# Fitting a minibinder to a helical surface of mixed chemistry

How can a small protein cover a hydrophobic patch while also accommodating the charges around it? Nonpolar side chains must fit closely to exclude water, whereas charged groups need either water or a suitable partner. This site, on a pentacotripeptide-repeat region of PRORP domain-containing protein from Mesangiospermae, poses both problems. All structures here are computed models, and the binding outcomes are predictions drawn from them rather than measurements.

Target sequence: MIDGTIEPTIVTYTTLIDGLCSTGKHDEALVLWEEMEKKGCIPNRIAYMALISGLCKCNKADIGLDYFHEMEEKEMKPDVFQKMLAPERRNNKDV

Starting minibinder, 82 residues: PSPITLRRIKRLIRFLIAKAIKQGSEEALEEAFEMMDNILEQFDVSEDQKKEYKRKANEFKEEFGDSELSFDELMAEVLKRA

The predicted pose of the binder on its target:
């Protein structure tokens, strides 16, 4: 409703990250991603999509793979979540 | 690359194709396949594995390219496949 005091939104960050990656500026996109998180803008799936695809376009697929793994952890599996909290080896690989 | 890394690369490629499918343009799909080629080059994947990944990428596109699935549902398929 009130537009006069706008903080950057997730949509704003996503648009800027996409633009930076499209011009080959993956380092600047990553800085902006960190700033977004520091400001309390929690990345959603669309934000991850923009960063991951942008990194892959910049031939930084190794970094993109790390963020894809982070997104997977947030969306998928109690086993991955438990592994992060208590890094125990498990003999059963049930999914 | 390790077997774990190879599996993660496969999922990433399917993720990029799923994104392109829901964008719905031929240009988006062409970009996704170009990104796949660049990823496979960057990770120094063997020629036999490159062929396998390209075959699997085309199978995913053919299976889901005309699907009524939402992106969230496509992502569930990406994440389920090992």

The binder's first helix lays L12, F15 and L16 across a surface that includes target M49, I52, C56, L65 and F68, while binder R8 and R11 form salt bridges with target D66 and E72, respectively. Its second helix meets target K57, A61, D62 and L65, and its fourth reaches target R45, M49, E72 and M76.

Each trial makes one or two replacements in the best design so far, called the template, and is judged against it. Replacements always refer to the binder.

## The first and fourth helices

Trial 1. What happens with L16K in the first helix and F71L in the fourth?

Prediction: The pair is expected to reduce affinity, so the starting design remains the template. Binder L16 rests against target S53 and C56, but lysine leaves both for target M49. At binder position 71, leucine keeps target R45 and loses M49. The whole binder also shifts, rearranging contacts along its second helix. A charge may be unwelcome at position 16, although neither replacement is tested alone.

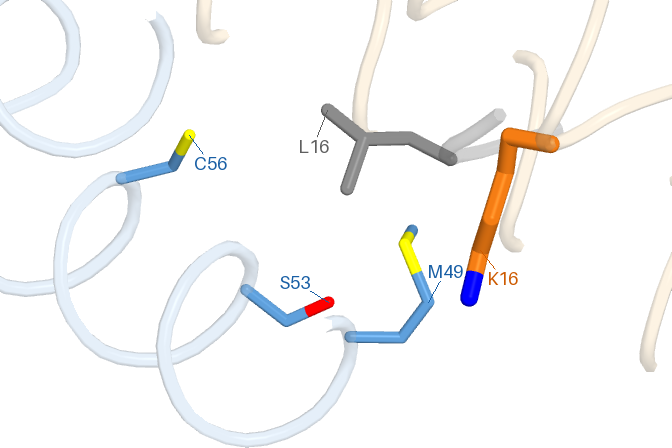
L16K, with the old side chain in gray, the new one in orange, and target M49, S53 and C56 in blue. Here and below, any dashes link polar atoms that lie close in one sampled model; the text follows the consensus of the predictions, so the two can differ.

Trial 2. How does the binder respond to K19I and L79R, in the same two helices?

Prediction: It is predicted to bind more tightly, and both replacements enter the template. Binder I19 keeps the lysine's contact with target M49 but not with S53. Binder R79 trades leucine's packing against target E72 and M76 for a salt bridge with target E75, despite approaching the positive target R45. A nonpolar neighbor for methionine and a new charge pair could each contribute.

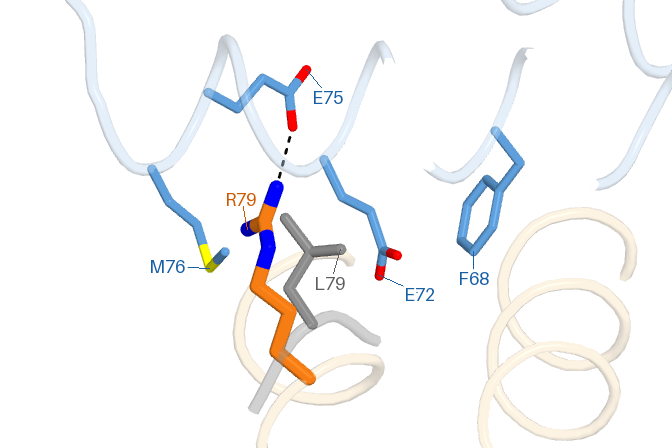
L79R beside target F68, E72, E75 and M76.

Trial 3. What does F71M do on its own in the fourth helix?

Prediction: The modelled interaction gets stronger, and F71M is carried forward. Phenylalanine lies against target R45 and M49, whereas methionine only grazes R45. Its flexibility may suit this spot better than a rigid ring, but the contacts do not explain the gain.

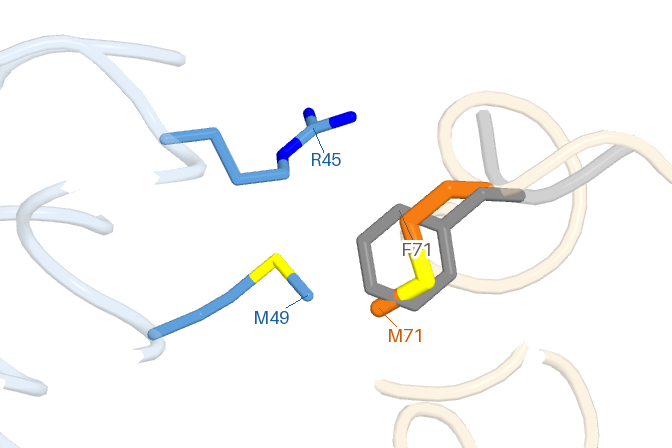
F71M with target R45 and M49.

## The central patch and its borders

Trial 4. What follows from R11K in the first helix and M35I in the second?

Prediction: These replacements are predicted to impair binding, and neither is kept. Binder K11 preserves the salt bridge to target E72 and the contact with target F68, but loses arginine's packing against E72. Binder I35 touches target C56 and K57, as methionine does. Lysine's shorter reach or isoleucine's branching may give a poorer fit with the same partners.

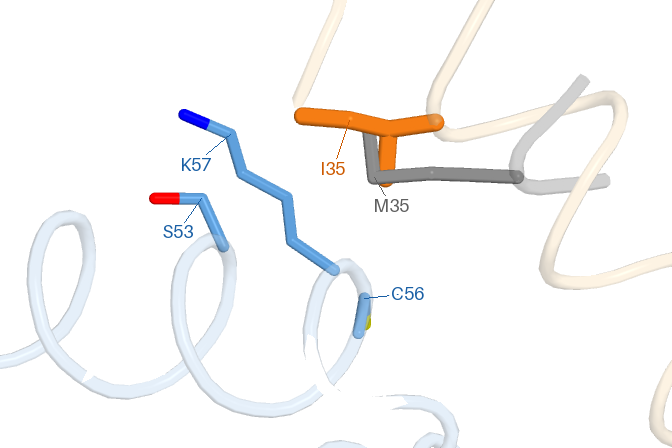
M35I next to target S53, C56 and K57.

Trial 5. How does L12V in the first helix fare alongside R79L in the fourth?

Prediction: The modelled interaction gets much weaker, so the template stands. Binder L12 spans target C56, L65 and F68, and the shorter valine no longer reaches C56. Binder M35 loses that cysteine too. Leucine at binder position 79 recovers its earlier packing but gives up the salt bridge to target E75. Both the looser center and the missing charge pair plausibly matter.

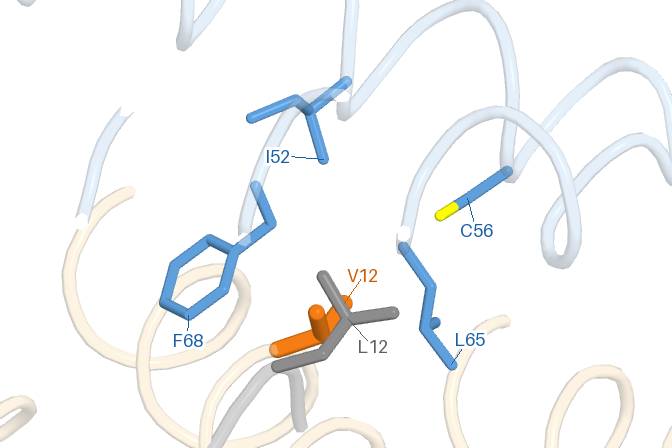
L12V among target I52, C56, L65 and F68.

Trial 6. What about F43M in the second helix with M75L in the fourth?

Prediction: This variant is predicted to bind far more weakly and is set aside. Binder F43 covers target A61, D62 and L65, while methionine misses L65. Binder position 75 touches target R45 either way. Elsewhere, binder R8 loses its hydrogen bond to the backbone of target L65 and its salt bridge with target D66. The aromatic ring may help seat the neighboring helix, though M75L could share responsibility.

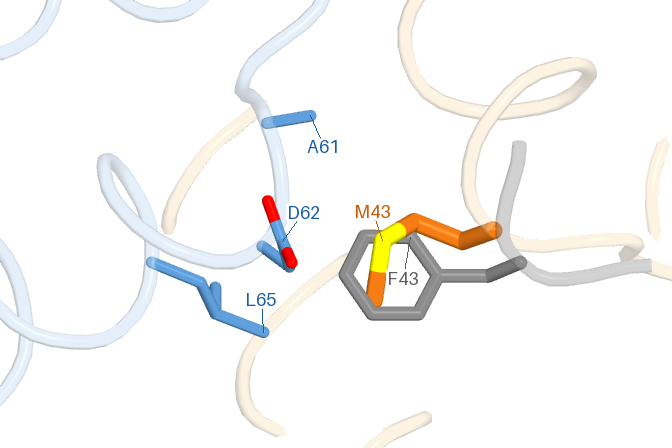
F43M alongside target A61, D62 and L65.

## The periphery of the interface

Trial 7. Do P1S, at the binder's amino terminus, and I9V, in its first helix, make a difference?

Prediction: Together they are expected to enhance affinity, and both join the template. Neither proline nor serine at position 1 makes lasting contact with the target, and isoleucine and valine alike only brush target L65. The contacts leave this gain unexplained.

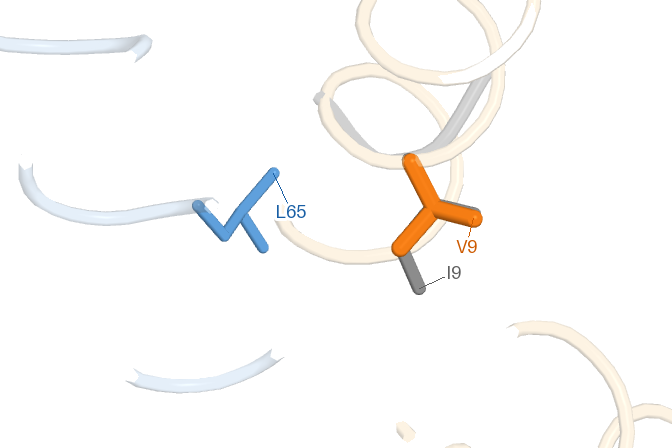
I9V near target L65.

Trial 8. What comes of E26P in the second helix and E62K in the third?

Prediction: Computed binding is about the same, and the template keeps both glutamates. Neither position engages the target consistently, before or after. That may be why removing two negative charges and adding a positive one has so little net effect.

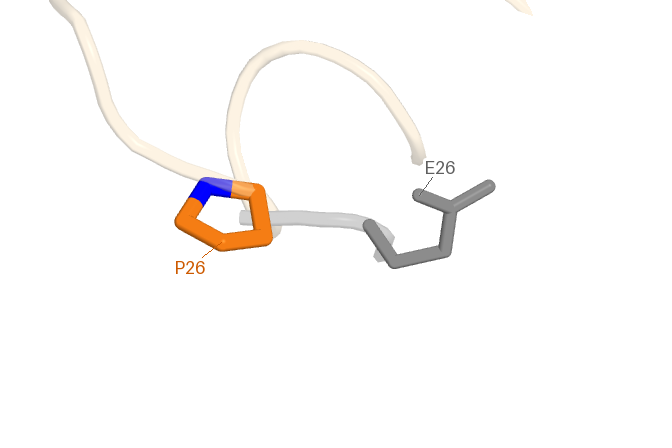
E26P, with no target residue near enough to draw.

Trial 9. Where do D72Y and R79K, both in the fourth helix, lead?

Prediction: The pair is predicted to impair binding and is not adopted. Binder D72 forms a salt bridge with target R45, which the uncharged tyrosine merely skims. Binder K79 still pairs with target E75 and no longer sits close to target R45. Losing the aspartate's charge pair is therefore the likelier cause, though the trial does not isolate it.

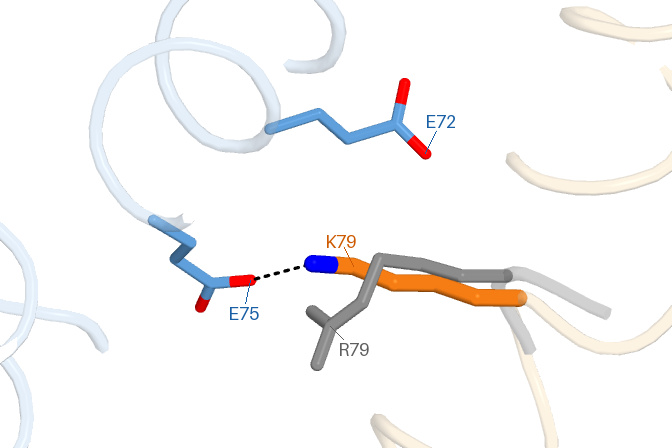
R79K with target E72 and E75.

Trial 10. What is the effect of Q23K, toward the end of the first helix?

Prediction: Expected affinity is essentially unchanged, so binder Q23 stays. Glutamine has no persistent partner on the target, and lysine brings a positive charge near target K57. Any repulsion seems to cost little, perhaps because water screens the two flexible side chains.

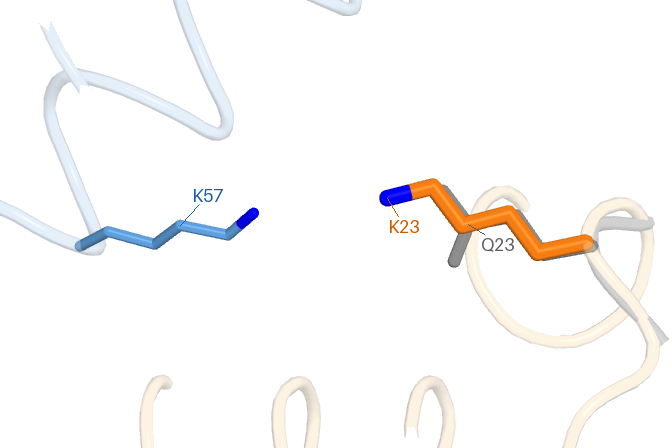
Q23K and target K57.

## The helix bundle, inside and out

Trial 11. What happens when L12W and I39F place aromatic rings on the first and second helices?

Prediction: The replacements are expected to reduce affinity sharply, and both are dropped. In the template, binder L12 meets target C56, L65 and F68, and binder I39 meets target C56 and A61. The variant cannot be placed reliably on the target, so its contacts are unknown. Two larger side chains converging near the same cysteine may overcrowd the site.

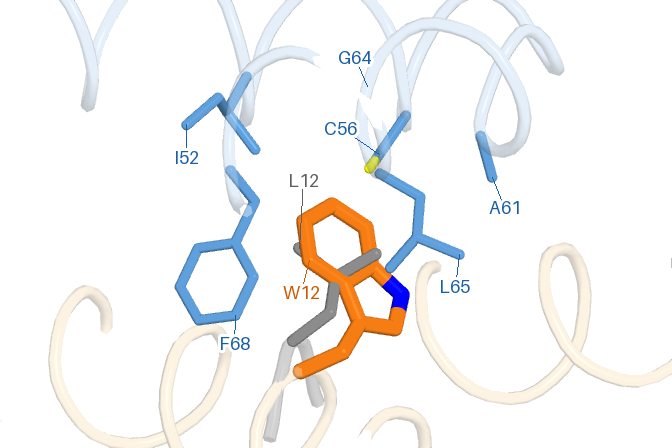
L12W, overlaid on the template's binding position, with target I52, C56, A61, G64, L65 and F68.

Trial 12. How do R8K and L12M, a turn apart on the first helix, compare with the template?

Prediction: The design is predicted to bind more weakly, leaving the template as it is. Binder M12 keeps leucine's partners and adds target I52. Binder K8 still lies against target L65 and H69, but lacks arginine's hydrogen bond to the L65 backbone and its salt bridge to target D66. Binder Q42 also loses its hydrogen bond to target D62. The extra packing apparently does not make up for these polar losses.

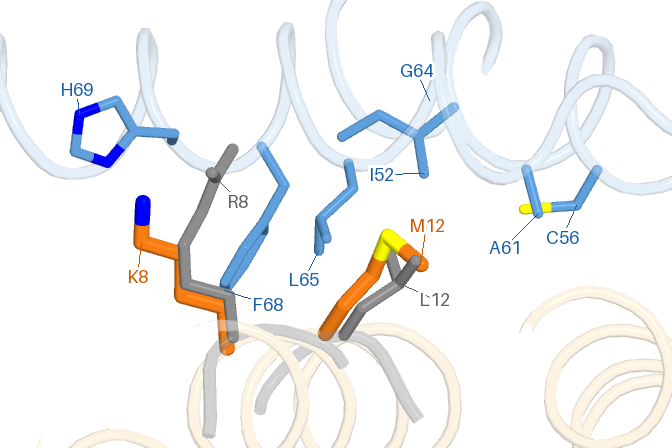
L12M and R8K with target I52, C56, A61, G64, L65, F68 and H69.

Trial 13. Does N58Q, which lengthens an amide side chain in the third helix, alter binding?

Prediction: The modelled interaction holds roughly steady, and the template retains N58. Neither amide has a stable contact with the target, so the added methylene probably has little to act on.

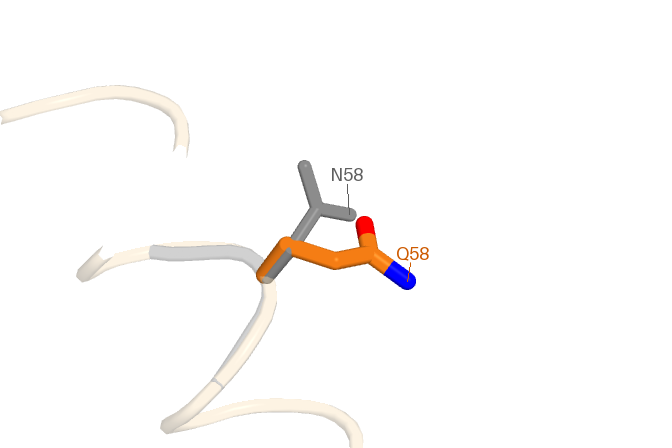
N58Q, with the template overlaid on the variant's position and no target residue close enough to show.

Trial 14. What does the single replacement L12E do in the first helix?

Prediction: It is predicted to impair binding severely, so leucine stays. Binder L12 nestles among target C56, L65 and F68, but with glutamate no dependable arrangement of the complex emerges. Burying a carboxylate there would strip away its water without supplying a positive partner, which is a likely reason for the loss.

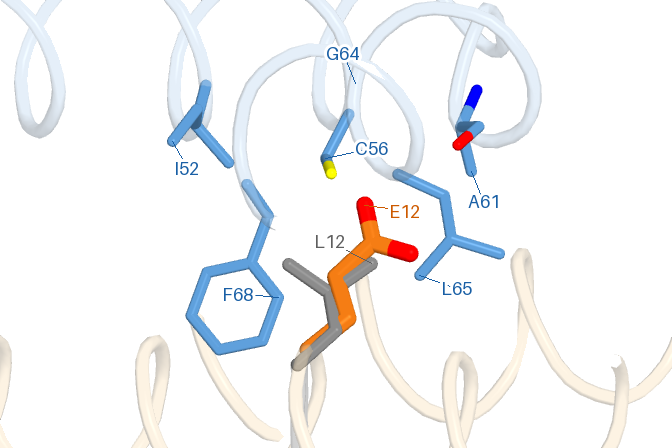
L12E, superimposed on the template's binding position, amid target I52, C56, A61, G64, L65 and F68.

## The charged rim

Trial 15. What results from R8M in the first helix together with F43I in the second?

Prediction: The variant is predicted to bind much more weakly and is not retained. Binder M8 touches target F68 and H69 but cannot reproduce arginine's bonds to target D66 and the L65 backbone. Binder I43 loses the ring's hold on target A61, D62 and L65. New polar contacts from binder Q42 and R79 evidently fail to compensate for the combined losses.

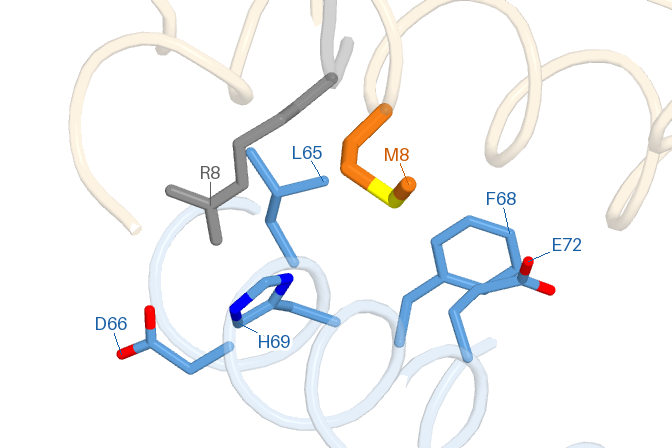
R8M beside target L65, D66, F68, H69 and E72.

Trial 16. And R11A with Q42Y, again on the first and second helices?

Prediction: The modelled interaction gets weaker, and the template is unchanged. Binder A11 still touches target F68 but has no charge to offer target E72. Binder Y42 keeps a hydrogen bond to target D62 and leans against it, yet gives up glutamine's packing and backbone hydrogen bond at target A61. Either loss could account for the result.

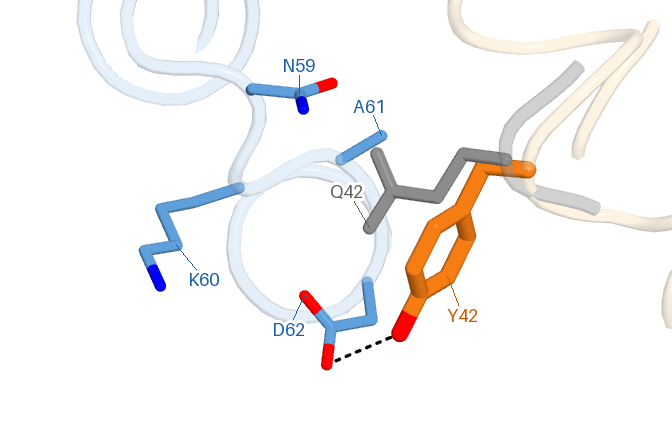
Q42Y near target N59, K60, A61 and D62.

Trial 17. How does M71R in the binder's fourth helix turn out?

Prediction: This replacement is expected to reduce affinity, so methionine remains. In the template it lightly touches target R45 and M49, whereas arginine settles against M49 alone. A positive charge may be poorly suited to the neighborhood of target R45, although the contacts show no direct repulsion.

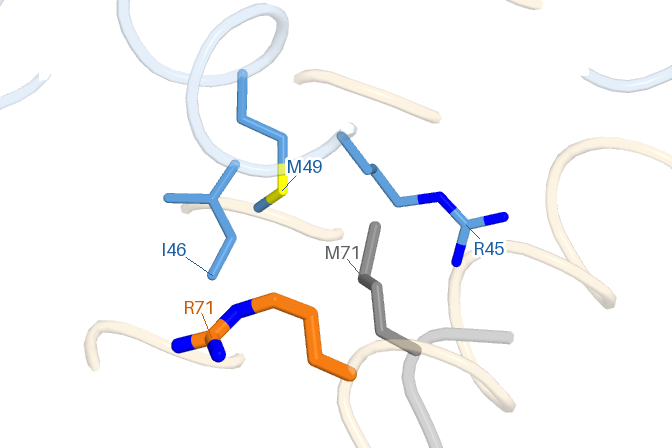
M71R with target R45, I46 and M49.

## The interface as a whole

The best design is the template produced by trial 7, carrying P1S, I9V, K19I, F71M and L79R. It is predicted to bind far more tightly than the starting design, and its interface is modelled with confidence.

Final sequence: SSPITLRRVKRLIRFLIAIAIKQGSEEALEEAFEMMDNILEQFDVSEDQKKEYKRKANEFKEEFGDSELSMDELMAEVRKRA

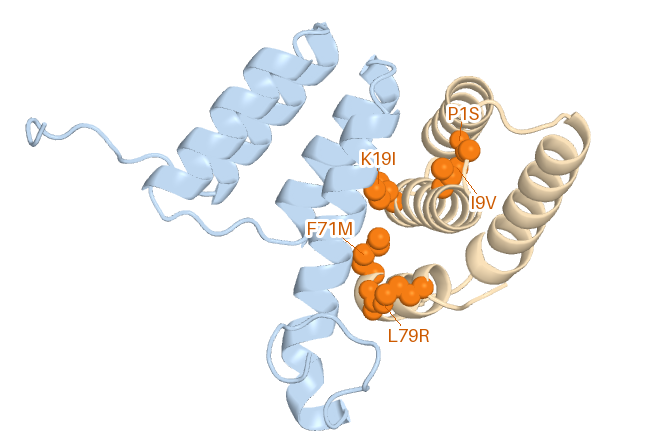
The final complex, with the target in pale blue, the binder in pale orange, and side chains that differ from the start as orange spheres.

What, then, does this target want? At the center, the predictions favor nonpolar side chains of well-matched size: binder L12 against target C56, L65 and F68, surrounded by binder L16, M35, I39 and F43. Binder F15, never varied, extends this surface to target M49, where binder I19 joins it. At binder position 71, methionine is favored over phenylalanine and arginine.

Around the rim, the favored designs pair binder R8, R11 and R79 with target D66, E72 and E75, and binder D72 and the untested E31 with target R45 and K57. Binder R8 and Q42 also hydrogen-bond to the target backbone. Since many replacements come in pairs, several of these preferences remain inferences.

The predictions argue against putting charge into the hydrophobic center, shrinking or greatly enlarging its side chains, and giving up the rim's salt bridges and backbone hydrogen bonds, even through a replacement as mild as lysine for arginine.